The target was a bacterial protein of the thioredoxin family, possibly a single domain of a longer chain. Its sequence was: MTRIQILGTGCPKCQTLFENARTAANQSGVECELEKVTDLSEIMKYGVMMTPALVINGQVVSSGKIPDPQEIGNMLVEHESRTEGEP

The binder was a nanobody (VHH) of 123 residues, which began as: QVQLVESGGGLVQAGGSLRLSCAASESISSFQRMGWFRQAPGPEREFVATIILSSGSTYYRNSVKGRFTISRDNAKNTVYLQMNNMKPEDTAVYYCAANRRLGKFRVEAIDYWGQGTQVTVSS

Computed backbone of the complex, before any changes:
């Protein structure tokens, strides 16, 4: 199951990114667990310079941008296609 | 037993186009996903493109996005890969792949494979 985390403190851009990620998971058919990470101390552990940030299986794939559902879907599918244990 | 048969491979000049076909021995509507992987000498097979057969949604490896288009024809039980603006790095054996149920679309989790078709892009 692919883990999607949205890093952000609840701004309008964070909500948009969360909705785009949910749409991408549904459209791509990738089994996903989607969560918001709103605690600043937890967000800082990822080392991102800007929020909102998109994290897939622990890897930051976007920061300070709001990719659309098609872009996120491609990220989800490409990440799913990797052999287990690849970064 | 399912059979996937690729065709359309061959030699093409850089910048040229090829269209691959994958004909299935049964209705492609019985699959959740179909798509293409490729293998160049050395490394493992890598994902190229997939289509979600229930919705028609398509997804691509970044390096081929905008150049390759996956499509289907349910009446012919066939999935296509239109490859445009081809580059020498696209040289590989291309494999058709299909999964019947929801699952990961990666090499170790593919239910059915074709035998592969060679695509060679000369510079």
């Amino acid at each position: 199951m692919t883990r999607i985390q949205i890093l952000g403190t609840g701004c309008p851009k964070c909500q948009t990114l969360f909705e785009n990620a949910r749409t991408a998971a549904n459209q791509s058919g990738v089994e996903c667990e989607l969560e918001k990470v709103t605690d600043l101390s937890e967000i800082m552990k990822y080392g991102v310079m800007m929020t909102p940030a998109l994290v897939i299986n622990g890897q930051v794939v976007s920061s300070g941008k709001i990719p659309d559902p098609q872009e996120i879907g491609n990220m989800l599918v490409e990440h799913e296609s990797r052999t287990e244990g690849e970064p | 037993q399912v059979q996937l048969v690729e065709s359309g491979g061959g030699l093409v000049q850089a910048g040229g186009s090829l269209r691959l076909s994958c004909a299935a021995s049964e209705s492609i509507s019985s699959f959740q996903r179909m798509g293409w992987f490729r293998q160049a000498p050395g490394p493992e097979r890598e994902f190229v493109a997939t289509i979600i057969l229930s919705s028609g949604s398509t997804y691509y490896r970044n390096s081929v996005k905008g150049r390759f288009t996956i499509s289907r024809d349910n009446a012919k039980n066939t999935v296509y890969l239109q490859m445009n603006n081809m580059k020498p790095e696209d040289t590989a054996v291309y494999y058709c792949a299909a999964n019947r149920r929801l699952g990961k679309f990666r090499v170790e989790a593919i239910d059915y494979w074709g035998q592969g078709t060679q695509v060679t892009v000369s510079s």

The site spanned two helical stretches of the target, one carrying Q27 and S28 and the other running from Q70 to S81, along with the loop residues G29 to E31, G85 and E86. Numbering is sequential along each chain and follows no antibody scheme. Every structure and every verdict on binding here came from computation, not measurement.

In the starting model, the binder's CDR2 set I52 against target S28 and laid Y59 across both helical stretches. From the framework, F47 rested on target V77 and S81. R33 in CDR1 and K104, F105 and R106 in CDR3 gathered around target E80. Each trial was built on, and compared with, the best design so far, called the baseline.

Trial 1 made R33T+F105Y, and predicted binding was weaker. Binder R33 had formed a salt bridge with target E80, while F105 had reached the same residue through a backbone hydrogen bond. The variant could not be placed reliably, so its contacts were unknown, and the loss could not be divided between the mutations.

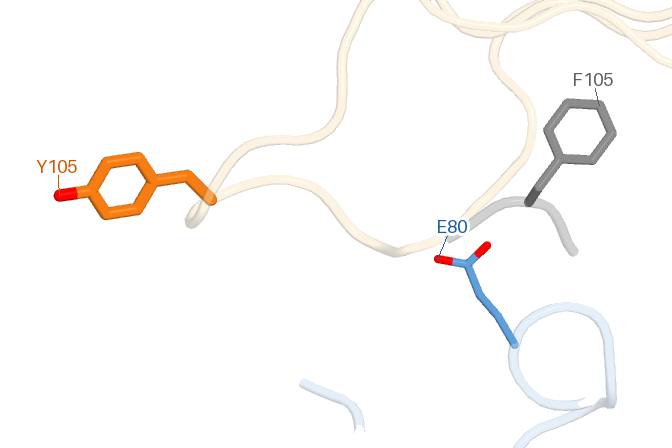
F105Y overlaid on the baseline pose near target E80, with the old side chain in gray, the new one in orange and target residues in blue. Each close-up shows one of several predicted models, with close polar atoms joined by dashes; the text goes by what most predictions agree on, which may be fewer bonds.

Trial 2 tested L102I in CDR3, which left predicted binding about the same. Leucine had grazed target G29 and E31, and isoleucine grazed only G29. Moving the branch point of a side chain so lightly engaged probably mattered little. The baseline kept L102.

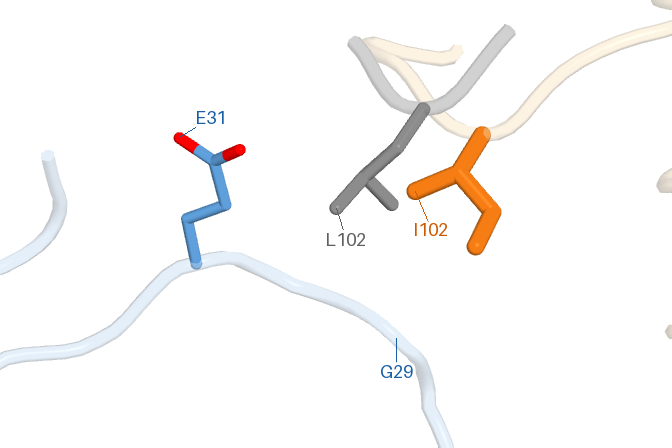
L102I beside target G29 and E31.

In trial 3, R33T alone made predicted binding far weaker. Threonine is short and uncharged, so it could not reproduce the salt bridge to target E80, and no dependable pose emerged. This suggested that position 33 needed length, positive charge or both. The contacts did not explain why the loss had been milder when F105Y came with it.

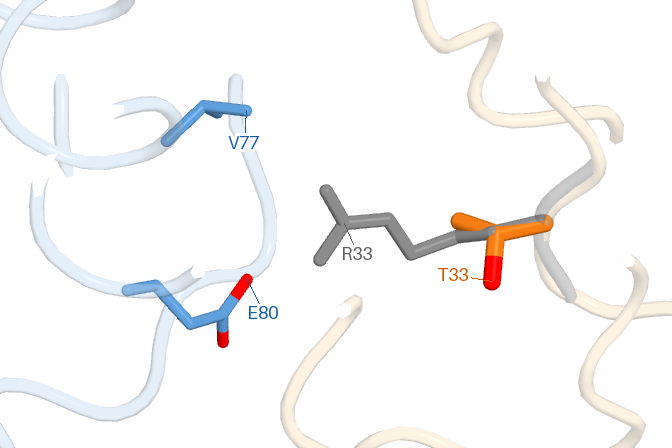
R33T overlaid on the baseline pose near target V77 and E80.

Trial 4 introduced Y59V, and predicted binding became much weaker. The tyrosine had covered target S28, G73, N74 and V77 and hydrogen-bonded to the backbone of Q27 and S28. A glycine such as G73 leaves an exposed patch of helix where a flat ring can lie. Valine was probably too small to cover that surface, and the variant's placement was uncertain.

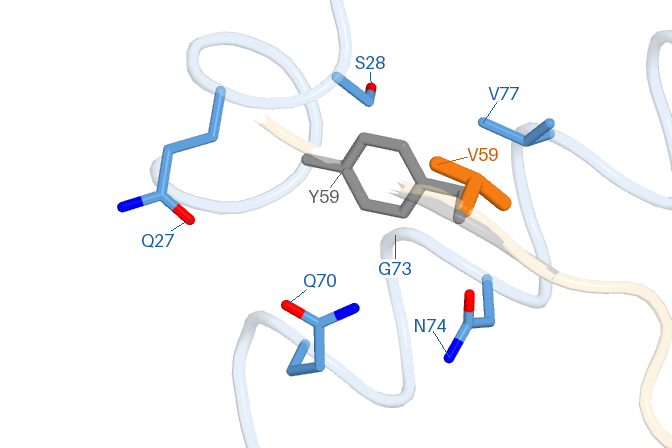
Y59V overlaid on the baseline pose among target Q27, S28, G73, N74 and V77.

Trial 5 combined I52G+G103L and gave far weaker predicted binding. Binder I52 had leaned on target S28, while G103 in CDR3 had only brushed E80. No trustworthy pose was found. Removing the isoleucine may have left a gap, or leucine may have crowded CDR3, but the pair could not separate these possibilities.

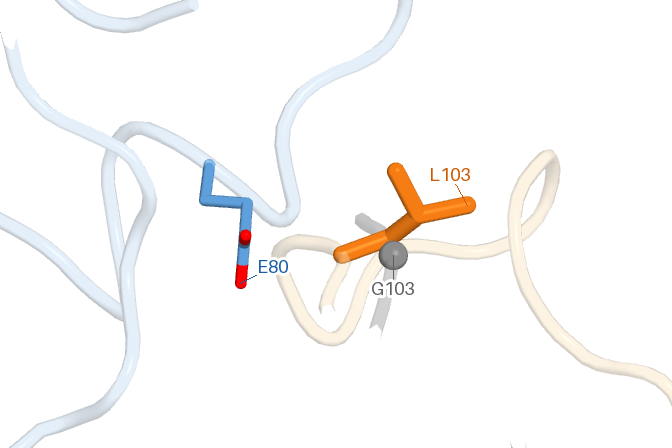
G103L overlaid on the baseline pose near target E80.

Trial 6 made R33K, and predicted binding was stronger. Lysine kept the salt bridge to target E80 and also settled against G29. Elsewhere, binder S55 gained a hydrogen bond to the backbone of target Q27, and binder N62 gained hydrogen bonds to E78. Unlike threonine, lysine preserves reach and charge, and its compact tip may have fitted better than arginine's broad guanidinium group. R33K entered the baseline.

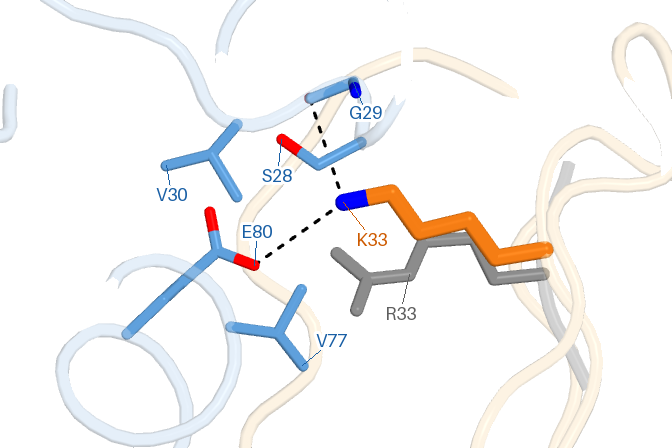
R33K among target S28, G29, V30, V77 and E80.

Trial 7 took F105Y by itself, with weaker predicted binding as the result. The backbone hydrogen bond to target E80 disappeared, leaving the tyrosine in faint contact with E80 and S81. Binder K33 also lost its contact with G29, S55 its bond to Q27, and N62 part of its bonding to E78. Accommodating the added hydroxyl apparently shifted the interface well beyond CDR3, and F105 stayed.

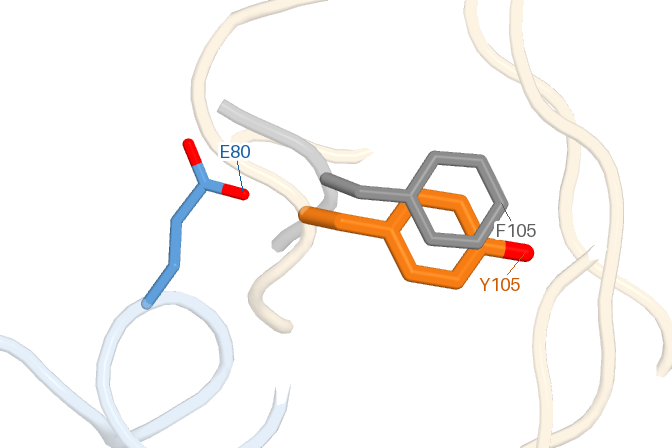
F105Y beside target E80.

With T50S+Y59A in trial 8, predicted binding was much weaker. Within CDR2, T50 had only skimmed target V77, whereas Y59 had stretched from S28 to V77. The variant had no reliable pose. Loss of the ring was the likelier cause, given Y59V, although a contribution from T50S could not be excluded.

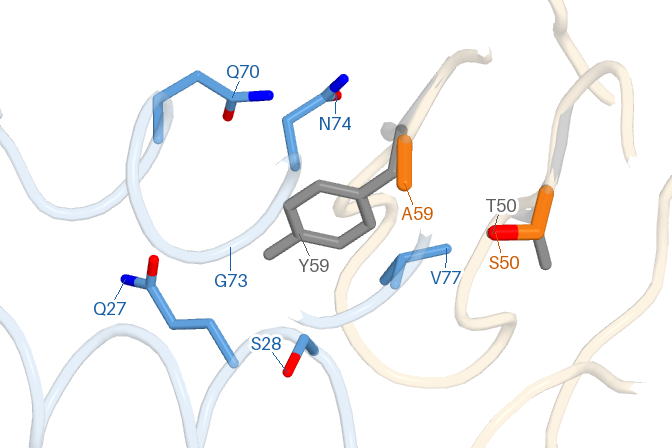
T50S+Y59A overlaid on the baseline pose among target S28, G73, N74 and V77.

Trial 9 placed Q32K in CDR1 and greatly weakened predicted binding. Glutamine had made only glancing contact with target G29, and lysine held no consistent contact at all. These contacts did not explain so large a loss. A residue can matter even when it appears to do little at the interface.

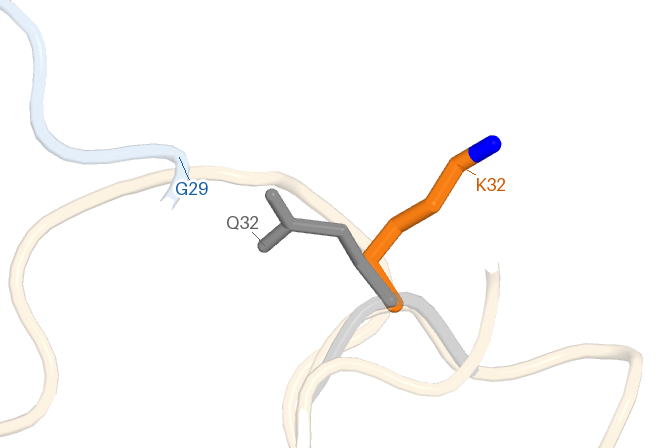
Q32K beside target G29.

Trial 10 tested Q32K+L53I, and predicted binding was again far weaker. Binder Q32 had lain at the edge of target G29, L53 in CDR2 had made no lasting contact, and the variant could not be positioned with confidence. Since Q32K had caused a large loss alone, the trial revealed little about L53I except that it offered no rescue.

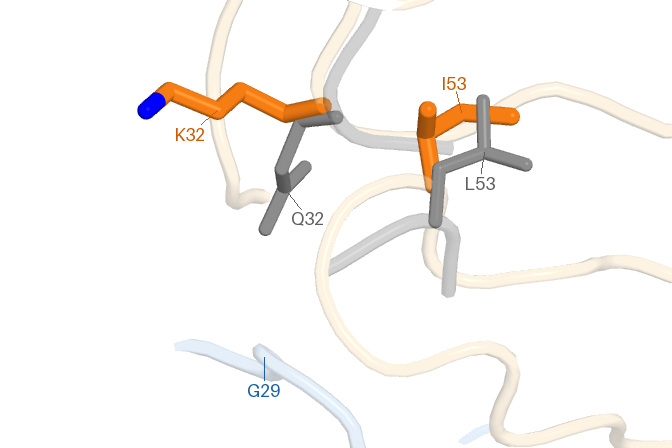
Q32K+L53I with target G29.

In trial 11, S57N in CDR2 left predicted binding essentially unchanged. Serine had lightly touched target Q27, whereas asparagine hydrogen-bonded to its backbone, as binder Y59 now did too. In exchange, binder S55 lost its bond to Q27, K33 its contact with G29, and N62 its backbone bond to E78. The gains and losses seemed to cancel, and the mutation was not carried forward.

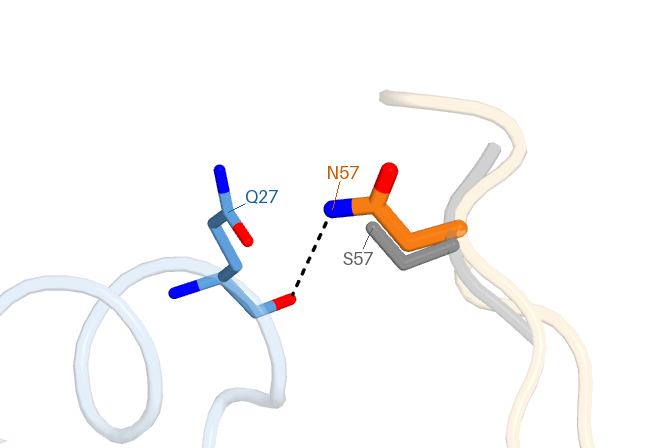
S57N beside target Q27.

Trial 12 paired I52V+Y59F, and predicted binding stayed about level. Valine still rested on target S28, and phenylalanine covered Q27, S28, G73, N74 and V77. The tyrosine's hydrogen bond to the S28 backbone was gone, but binder K33 gained one there, while S55 and N62 lost their bonds to the target. Set beside the valine and alanine variants at position 59, this suggested that the ring mattered more than its hydroxyl. The baseline remained as it was.

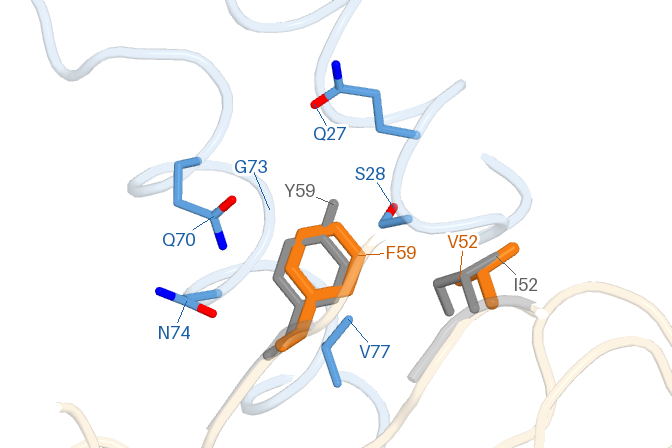
I52V+Y59F among target Q27, S28, G73, N74 and V77.

Trial 13 introduced K104G in CDR3, which made predicted binding stronger. Lysine had lain against target E80 without forming a salt bridge, whereas glycine made a backbone hydrogen bond to it. Glycine can adopt backbone angles that other residues resist, which may have let the loop seat differently.

The changes reached further. Binder R61 gained a salt bridge to target E78, L102 closed onto G29, and K33 exchanged its G29 contact for a hydrogen bond to the S28 backbone. Binder S55 lost its bond to Q27, and N62 some of its bonding to E78. K104G joined R33K in the baseline.

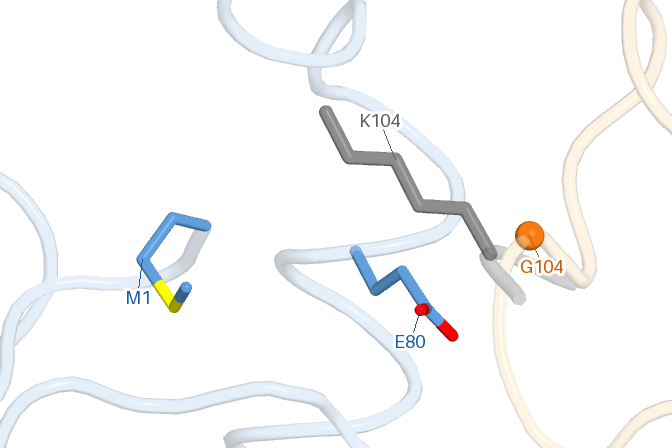
K104G with target M1 and E80.

Trial 14 made Y59L+R106K, and far weaker predicted binding followed. Binder Y59 had bridged the helical stretches, and R106 had rested against target S81. No credible pose was obtained. Leucine is hydrophobic but not flat, so the result was consistent with a need for a ring at 59, though R106K might also have contributed.

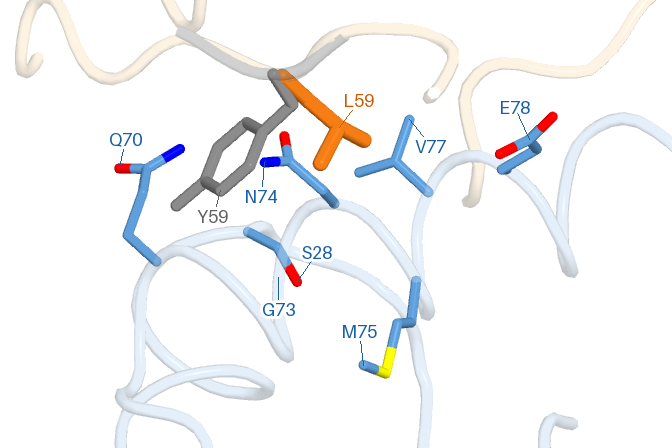
Y59L overlaid on the baseline pose among target S28, G73, N74 and V77.

In trial 15, K33R+G103R weakened predicted binding. At position 33, a salt bridge to target E80 replaced the hydrogen bond to the S28 backbone. At 103, where glycine had just brushed G29 and E80, arginine lay along target E31 and formed a salt bridge with it. New charge pairs were thus no guarantee of improvement. Undoing R33K plausibly cost something, but the effect of G103R was not isolated.

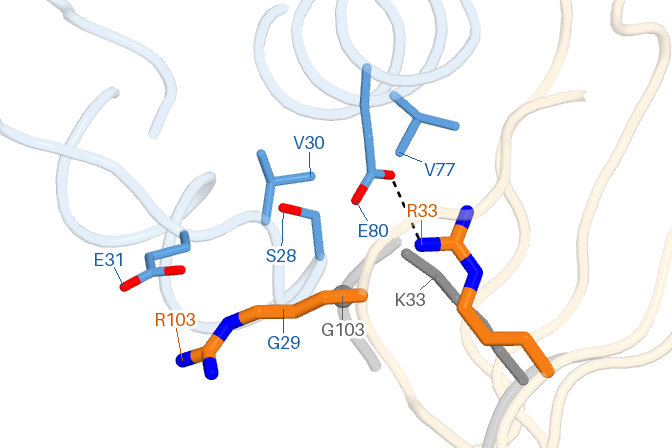
K33R+G103R among target S28, G29, E31 and E80.

Trial 17 followed a further test of position 59: trial 16 made Y59N, and predicted binding was much weaker. Asparagine can form hydrogen bonds, as tyrosine had with the target S28 backbone, but offers little nonpolar surface to G73 and V77. The variant found no reliable placement, again suggesting that polar groups could not substitute for the ring.

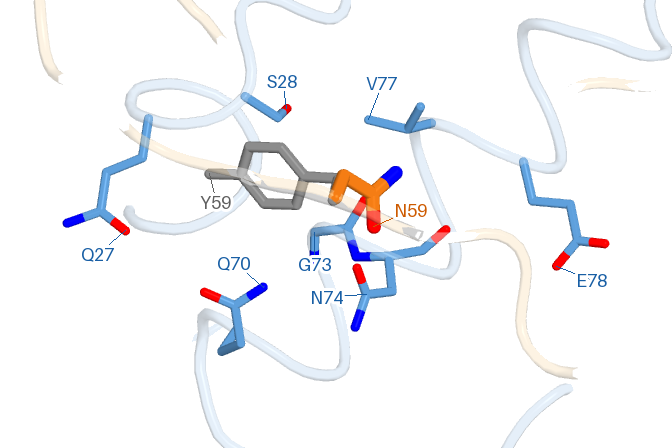
Y59N overlaid on the baseline pose among target S28, G73, N74 and V77.

Trial 17 combined S57Q+G103N and gave stronger predicted binding. Binder S57 had held no consistent contact in this baseline, and the longer glutamine just reached target Q27 and Q70. Asparagine at 103 replaced glycine's faint contacts with a hydrogen bond to target E31, and binder F105 regained its backbone bond to E80. The clearer changes lay in CDR3, but neither mutation was tested alone, so the credit belonged to the pair. Both entered the baseline.

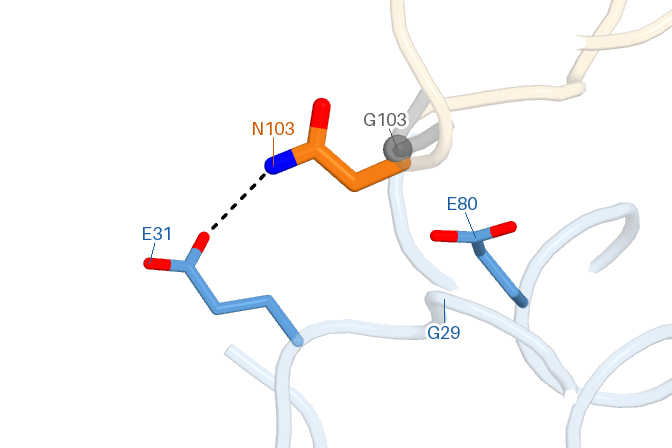
G103N among target G29, E31 and E80.

With Q57T+E108L in trial 18, predicted binding became far weaker. Binder Q57 had lightly touched target Q27 and Q70, and E108 in CDR3 had skirted G85 and E86. The variant could not be placed dependably. Such marginal contacts did not account for the size of the loss, and neither mutation was kept.

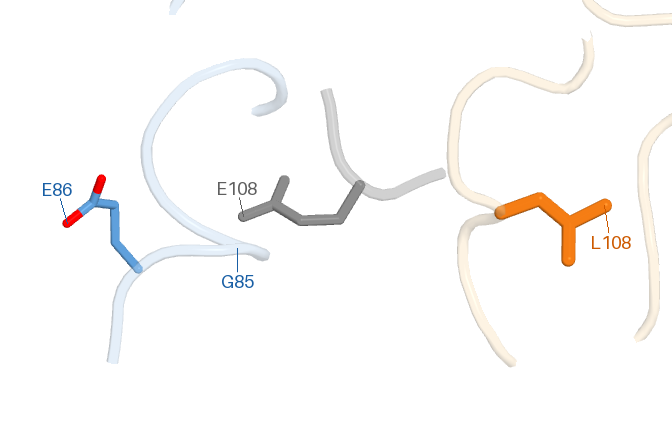
E108L overlaid on the baseline pose near target G85 and E86.

The best design overall came from trial 17 and carried R33K+S57Q+G103N+K104G. Its interface was modelled with confidence, and its predicted binding was far stronger than that of the start. Its sequence was: QVQLVESGGGLVQAGGSLRLSCAASESISSFQKMGWFRQAPGPEREFVATIILSSGQTYYRNSVKGRFTISRDNAKNTVYLQMNNMKPEDTAVYYCAANRRLNGFRVEAIDYWGQGTQVTVSS

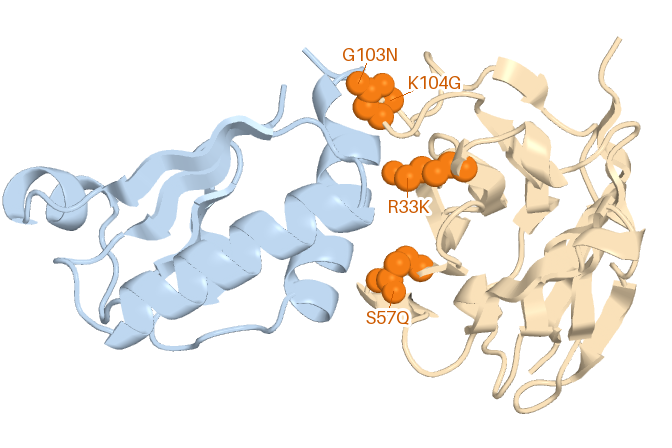
The whole final complex, with the target in pale blue, the binder in pale orange and the side chains that differ from the start as orange spheres.

Against this target, the predictions favored an aromatic ring at binder position 59, lying over target S28, G73, N74 and V77. Tyrosine served, as did phenylalanine alongside I52V, with a branched hydrophobic residue at 52 touching S28 in either case. At 33 they preferred lysine to arginine and arginine to threonine, although the final lysine bonded to the S28 backbone rather than pairing with E80. In CDR3 they favored glycine at 104 and phenylalanine at 105, both making backbone hydrogen bonds to target E80. They also favored neutral amides at 103 and 57 taken together, with N103 reaching target E31.

Unchanged binder residues completed the modelled interface: F47 on target V77 and S81, T58 and Y60 with backbone bonds to Q70 and N74, R61 and N62 at E78, L102 on G29, and R106 on S81. The predictions argued against non-aromatic residues at 59, threonine at 33, lysine at 32 and tyrosine at 105. Despite the site's many glutamates, they gave no general reward for positive charge, and appeared instead to favor close fit and well-placed hydrogen bonds.